# Shaping a nanobody against a Natrialba TRAM domain protein

This site on a TRAM domain-containing protein from Natrialba posed a mixed chemical problem. A binder had to cover nonpolar side chains on a helical stretch and a nearby strand while accommodating the charged, mostly acidic residues around them.

Target sequence: MTAIRDELAIAVGVGDRFCVEVAQCEGTLVATHPREGSPLDIAVVEGIDQLEGVPATPVEVEIEPRIVEDYVVGRLVAVDCSTPDLP

Starting nanobody (VHH): QVQLQESGGGLVQAGGSLRLSCAASGTSYIFAASGWYRQAPGKERELVAGIFLRGGTNYADSVKSRFTISRDNAKNTVYLQMNSLKPEDTAVYYCAAAGGRYDFREYWGQGTQVTVSS

A model of the two together, with the target as the first chain:
């Protein structure tokens, strides 16, 4: 049996990593979730102590099983991530 | 404080229809994920249908095309429309929800019996 909490975790990608563009919204770094089917966008609120402002390039975040104000929590794991499949 | 309450269960003849409702109280927040589960005697509880805040739905193979999950956000209520019912659908049906405003916590209703007679 897959609990509804587990269905939510799968949908938002808990434990998965995504390369996302962030912007500041009301003092919080947020990103549109790259999965169209995700019920929540991402708040990047963990691992950010070393940032000196809003990153200008995409960052790699790992999704945590937590929610803040209608966002799923992301933990910053790397700055300046890039797509590996450039044409 | 947050409670889910199912209603709409009962006895129905095979081929009939029922509509289950799951009302959330103790919060005005709409859960990120909601779903219906069922458990027949001697069987494991199984997911019947799920619905996400942004409208995505999924269904167990055994109920596809016969059951429809939906949501009315103004009433903070999730529905399960069950058509073409079969005796095999007999079970206690449970509402579940997760992803409240501040947590990933899961909530369950107490269950409502659905019995489908031959």
């Amino acid at each position: 049996m897959t609990a509804i909490r587990d269905e939510l975790a799968i949908a938002v990608g808990v434990g998965d990593r995504f390369c996302v563009e962030v912007a500041q919204c009301e003092g919080t770094l947020v990103a549109t979730h790259p999965r169209e089917g995700s019920p929540l966008d991402i708040a990047v609120v963990e691992g950010i102590d070393q940032l000196e402002g809003v990153p200008a390039t995409p960052v790699e975040v790992e999704i945590e099983p937590r929610i803040v104000e209608d966002y799923v929590v992301g933990r910053l794991v790397a700055v300046d991530c890039s797509t590996p499949d450039l044409p | 404080q947050v409670q889910l309450q199912e209603s709409g269960g009962g006895l129905v003849q095979a081929g009939g229809s029922l509509r289950l409702s799951c009302a959330a109280s103790g919060t005005s927040y709409i859960f990120a994920a909601s779903g219906w589960y069922r458990q027949a005697p001697g069987k494991e509880r199984e997911l019947v249908a799920g619905i996400f805040l942004r409208g995505g739905t999924n269904y167990a193979d055994s109920v596809k095309s016969r059951f429809t999950i939906s949501r009315d956000n103004a009433k903070n209520t999730v529905y399960l429309q069950m058509n073409s019912l079969k005796p095999e659908d007999t079970a206690v049906y449970y509402c579940a929800a997760a992803g409240g405003r501040y947590d990933f916590r899961e909530y369950w209703g107490q269950g409502t019996q659905v019995t489908v007679s031959s």

All structures and binding effects were computed rather than measured, with each verdict resting on a model's assessment of the interface. Every mutant was built on, and compared with, the best design so far, called the baseline. Target residues are labelled as such; all others belong to the binder.

## 1. Phe52Leu

Phe52 in CDR2 lay against target Glu7, Ala11 and Pro39. Swapping it for leucine raised predicted affinity, and this mutant became the baseline. Leu52 kept target Ala11 and Pro39 but left Glu7, while binder Ala32 also reached the proline. The smaller side chain may have let the surfaces settle closer.

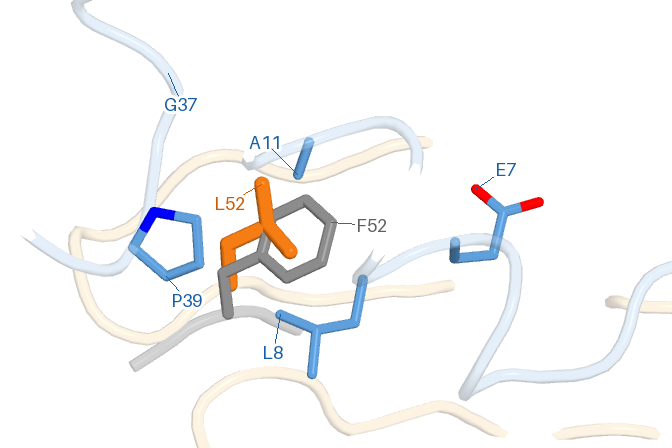
Phe52Leu near target Glu7, Ala11 and Pro39, with the old side chain gray, the new one orange and target residues blue. Each close-up shows one of several predicted models, with close polar atoms joined by dashes; some don't hold up in repeat predictions, and the text doesn't count them.

## 2. Ala96Gly and Phe104Ala

In CDR3, Ala96 touched target Ile4, and Phe104 nestled among target Arg5, Leu8, Ala9, Val14, Pro65, Arg66, Ile67 and Val72. The modelled interaction got much weaker, so the baseline stayed. Gly96 hardly reached target Ile4, and Ala104 made only a backbone hydrogen bond to target Arg5. Emptying the ring's pocket was the likeliest cause, although glycine may also have loosened the loop.

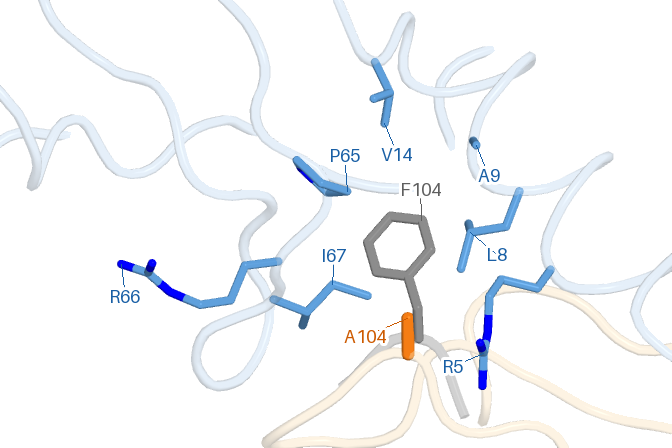
Phe104Ala among target Arg5, Leu8, Pro65 and Ile67.

## 3. Ala33Ile

Ala33 in CDR1 rested on target Ile4 and Leu8. Predicted affinity was higher with isoleucine, which was carried forward. Ile33 held both contacts and added target Glu7, suggesting that its branched hydrocarbon covered the helix face more fully.

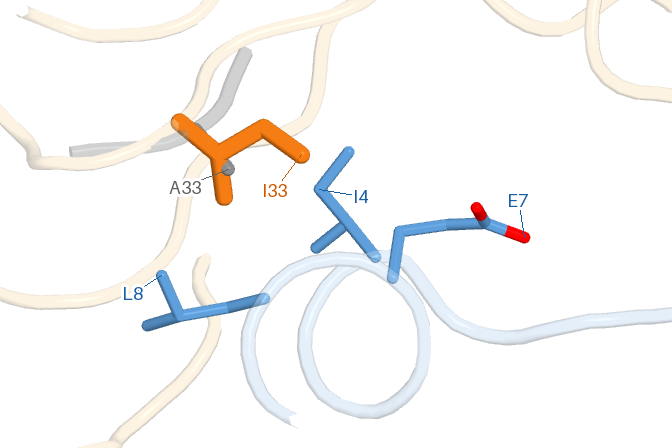
Ala33Ile against target Ile4, Glu7 and Leu8.

## 4. Ser34Met and Tyr102Asp

Ser34 in CDR1 grazed target Ile4, while Tyr102 in CDR3 leaned on target Glu69. Together the swaps strengthened the modelled interaction, and both entered the baseline. Met34 remained peripheral. Asp102 formed two hydrogen bonds to the main chain of target Glu69, one replacing a backbone pairing made by binder Arg101. A short polar side chain may have suited this exposed backbone despite the nearby negative charge, but neither swap was tested alone.

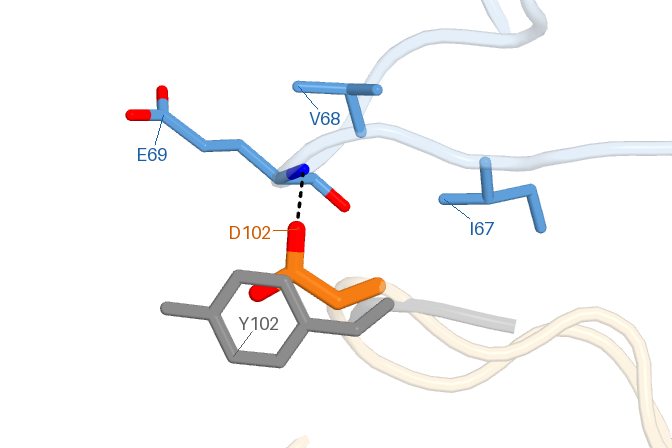
Tyr102Asp beside target Ile67, Val68 and Glu69.

## 5. Leu52Met

Leu52 contacted target Ala11 and Pro39. Methionine lowered predicted affinity and was not kept. It touched the same two residues, and small shifts elsewhere offered no clear explanation. Its more flexible chain may have been costlier to hold in place.

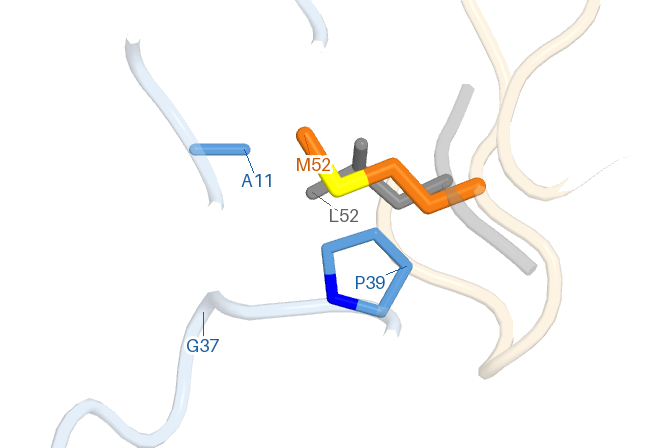
Leu52Met near target Ala11, Gly37 and Pro39.

## 6. Gly99Arg and Phe104Glu

Gly99 in CDR3 skimmed target Leu8 and Ile67, while Phe104 filled the pocket between the target's helix and strand. Predicted affinity fell sharply, and both swaps were discarded. Arg99 made a backbone hydrogen bond to target Arg5, but Glu104 only brushed that residue. A carboxylate was probably ill suited to the largely nonpolar pocket, and the bulky arginine could have added strain.

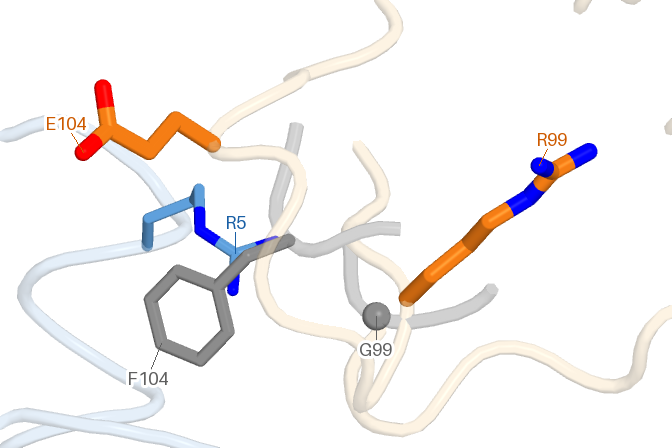
Phe104Glu and Gly99Arg near target Arg5, with the old binder overlaid on the new pose.

## 7. Arg54Asn and Phe104Leu

Arg54 in CDR2 formed a salt bridge with target Asp41, hydrogen-bonded to the backbone of target Ser38 and lay on target Pro39. Phe104 spanned its pocket. The modelled interaction became far weaker, leaving the baseline unchanged. Asn54 bonded to the backbone of target Gly37 and Ser38 but lacked the salt bridge. Leu104 retained only target Pro65 and Ile67. Lost charge pairing, lost helix contact or both could account for the drop.

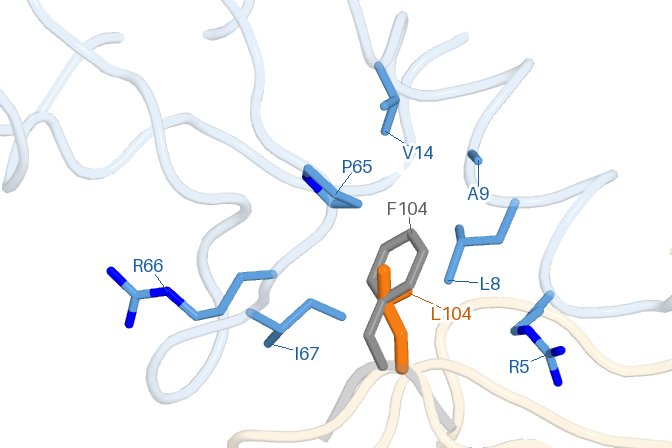
Phe104Leu among target Arg5, Leu8, Ala9, Pro65 and Ile67.

## 8. Arg54Glu and Arg101Ala

Arg54 paired with target Asp41, and Arg101 in CDR3 lay along target Glu69. This mutant had much lower predicted affinity and was dropped. Glu54 scarcely met target Ser38 and Pro39, Ala101 had no consistent contact, and Asp102 lost its backbone pairing. Removing two positive charges and adding a negative one probably worked against this acidic surface.

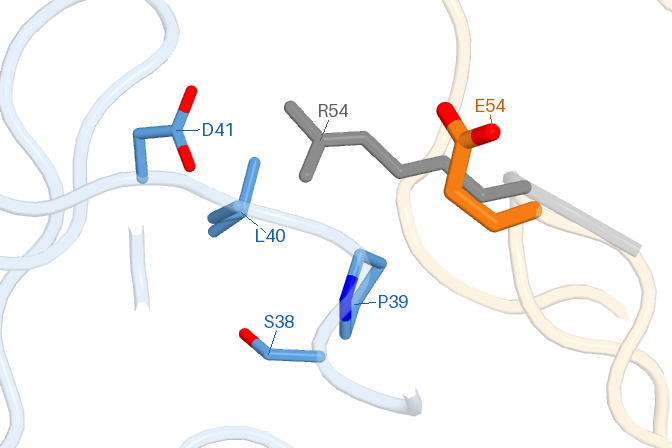
Arg54Glu beside target Ser38, Pro39, Leu40 and Asp41.

## 9. Asp102Glu

Asp102 held two hydrogen bonds to the backbone of target Glu69. Lengthening it by one methylene greatly weakened the modelled interaction, so aspartate stayed. Glu102 lost both bonds and merely grazed target Ile67. Because the charge was unchanged, the result pointed to side-chain length and geometry.

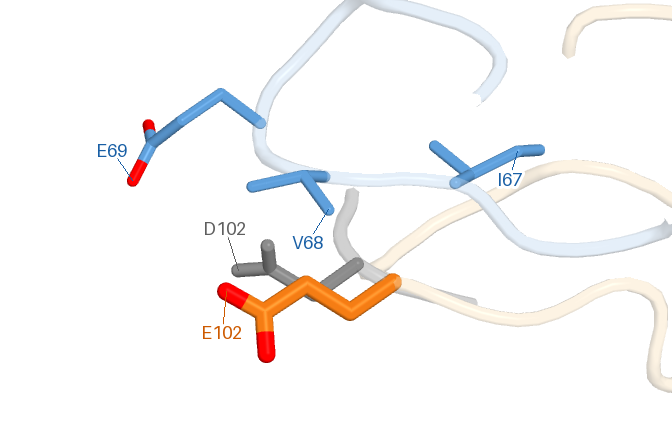
Asp102Glu beside target Ile67, Val68 and Glu69.

## 10. Gly100Asn and Phe104Met

Gly100 in CDR3 lightly touched target Ile67 and Glu69, while Phe104 bridged the target's helix and strand. Predicted affinity was far lower, and neither swap was retained. Met104 reached target Leu8, Pro65 and Ile67 but lost target Arg5, Ala9 and Arg66. Asn100 made little contact, and the backbone pairing with target Glu69 shifted from Asp102 to Arg101. Both incomplete pocket filling and a rearranged loop may have contributed.

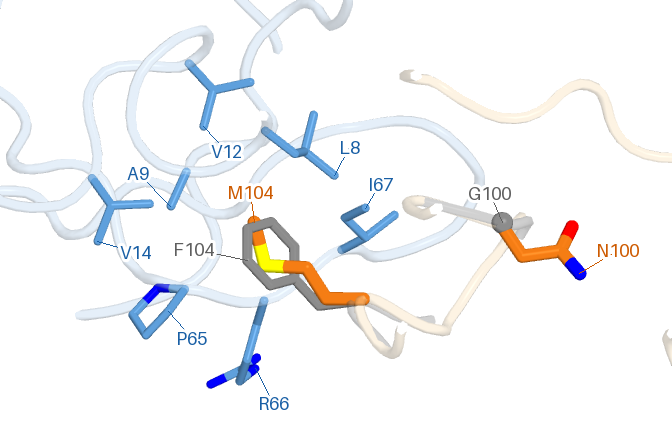
Phe104Met and Gly100Asn near target Leu8, Pro65 and Ile67.

## 11. Arg54Tyr and Asp102Val

Arg54 and Asp102 supplied polar links to separate target loops, around Asp41 and Glu69 respectively. Replacing both left the modelled interaction much weaker, and the baseline stood. Tyr54 kept only target Pro39, while Val102 just brushed target Ile67. Arg101 gained a salt bridge and backbone bond with target Glu69, apparently too little to offset the lost links.

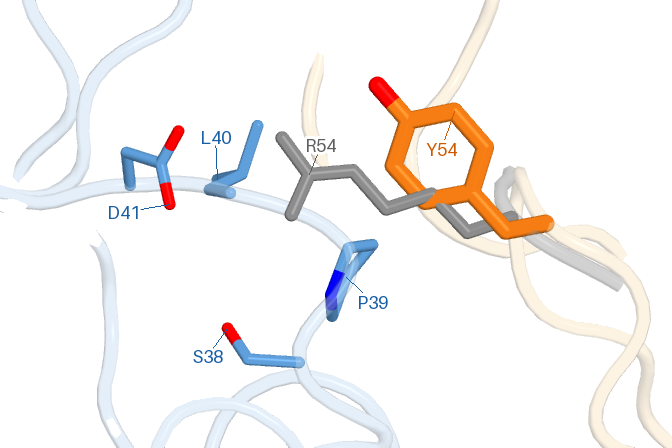
Arg54Tyr beside target Ser38, Pro39 and Asp41.

## 12. Leu52Phe and Asp102Tyr

Leu52 sat on target Ala11 and Pro39, and Asp102 bonded to target Glu69. Restoring both starting residues cut predicted affinity steeply, so the mutant was set aside. Phe52 kept the same partners, but Ala32 lost target Pro39, and Tyr102 made neither of aspartate's hydrogen bonds. Since Met34 was still present, it seemed unable to sustain the earlier gains by itself.

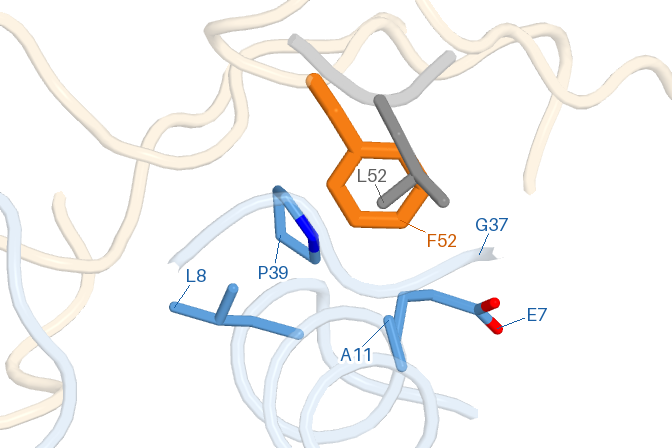
Leu52Phe near target Glu7, Ala11 and Pro39.

## 13. Ile33Ala

Ile33 covered target Ile4, Glu7 and Leu8. The modelled interaction weakened on returning to alanine, and isoleucine was kept. Ala33 no longer reached target Glu7. Asn58 gained a hydrogen bond to that glutamate, but it apparently did not make up for the reduced packing.

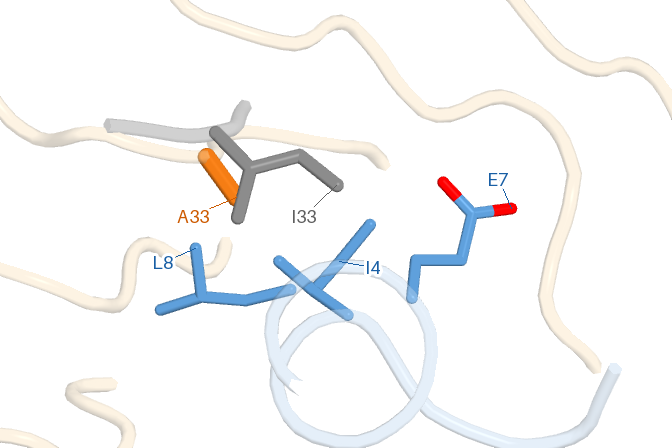
Ile33Ala against target Ile4, Glu7 and Leu8.

## 14. Ile33Lys and Leu53Trp

Ile33 lay across the target helix, whereas Leu53 in CDR2 only skirted target Pro39. Predicted affinity went down, and the baseline was unchanged. Lys33 preserved the helix contacts and added a salt bridge to target Glu7. Trp53 stayed marginal, and Arg54 lost its bond to target Ser38. The cost of partly burying lysine may have outweighed the salt bridge, or tryptophan may have disturbed CDR2.

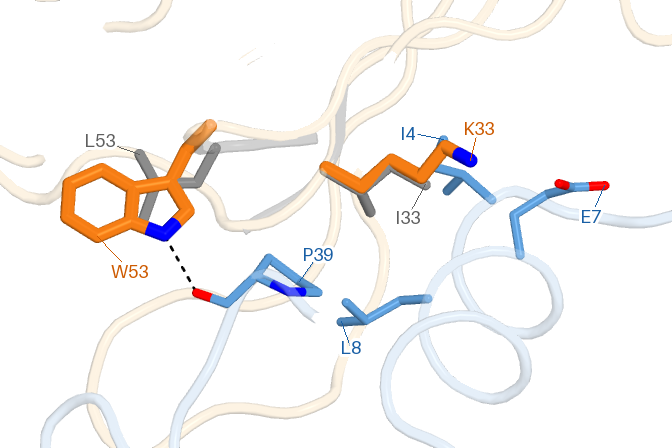
Ile33Lys and Leu53Trp with target Ile4, Glu7, Leu8 and Pro39.

## 15. Tyr29Phe

Tyr29 in CDR1 rested against target Asp70. Removing its hydroxyl left predicted affinity about the same, and the swap was not adopted. Phe29 had no persistent target contact, suggesting that the original one contributed little.

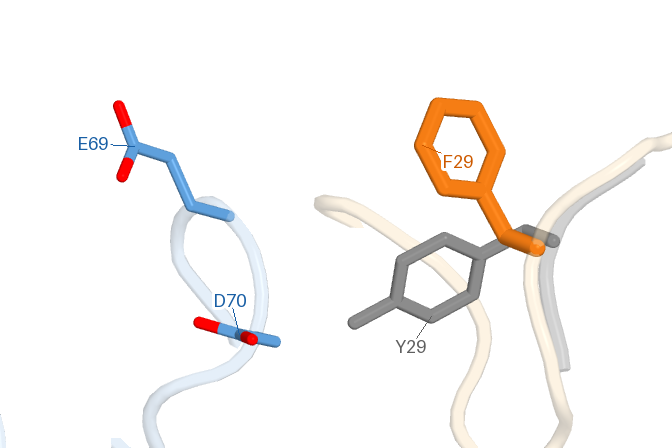
Tyr29Phe near target Glu69 and Asp70.

## 16. Tyr29Leu

Tyr29, still touching target Asp70, was next swapped for leucine. The modelled interaction was essentially unchanged, and tyrosine remained. Leu29 also made no lasting contact, while Arg101 gained a salt bridge to target Asp70. The aromatic ring appeared dispensable here.

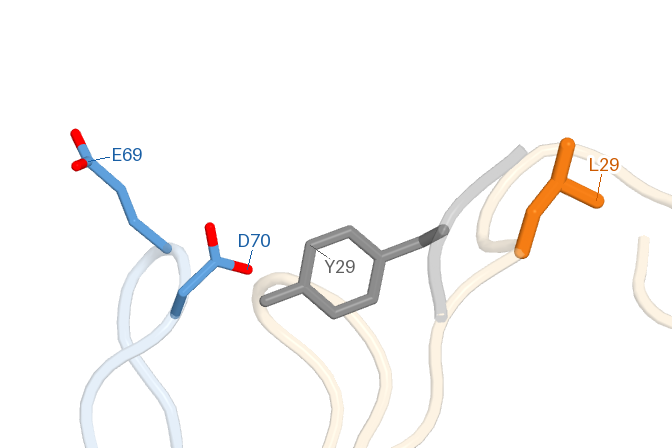
Tyr29Leu near target Glu69 and Asp70.

## What the predictions favored

The best design was mutant 4, carrying Ala33Ile, Ser34Met, Phe52Leu and Tyr102Asp. Its predicted affinity was far higher than the starting nanobody's, and its interface was modelled with confidence.

Final sequence: QVQLQESGGGLVQAGGSLRLSCAASGTSYIFAIMGWYRQAPGKERELVAGILLRGGTNYADSVKSRFTISRDNAKNTVYLQMNSLKPEDTAVYYCAAAGGRDDFREYWGQGTQVTVSS

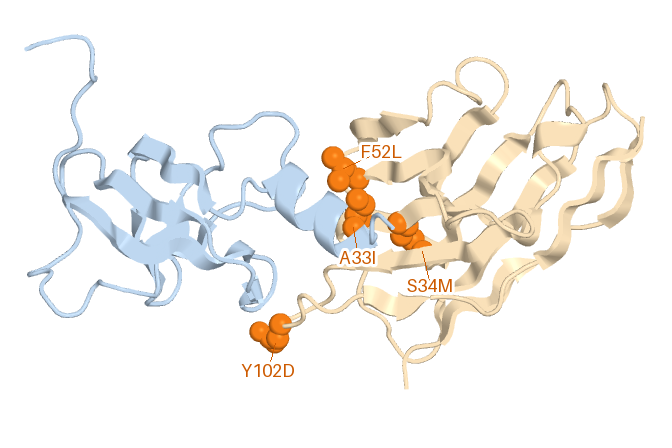
The final complex, with the target pale blue, the binder pale orange and side chains differing from the start as orange spheres.

The predictions favored a nonpolar core: phenylalanine at binder position 104 between the target's helix and strand, isoleucine at 33 across the helix, and leucine at 52 against target Ala11 and Pro39. Framework Tyr37, never varied, hydrogen-bonded to the target's N-terminal backbone.

Around that core, they favored a short aspartate at 102 for the backbone of target Glu69 and a long, positive arginine at 54 for target Asp41. Support for Phe104 and Arg54 came only from double mutants, though every one was predicted to bind far more weakly. Position 29 tolerated both replacements, and the contribution of Met34 remained unresolved.

The predictions argued against shrinking or charging residue 104, lengthening Asp102, removing the positive charge at 54, trimming Ile33 to alanine, or placing phenylalanine or methionine at 52.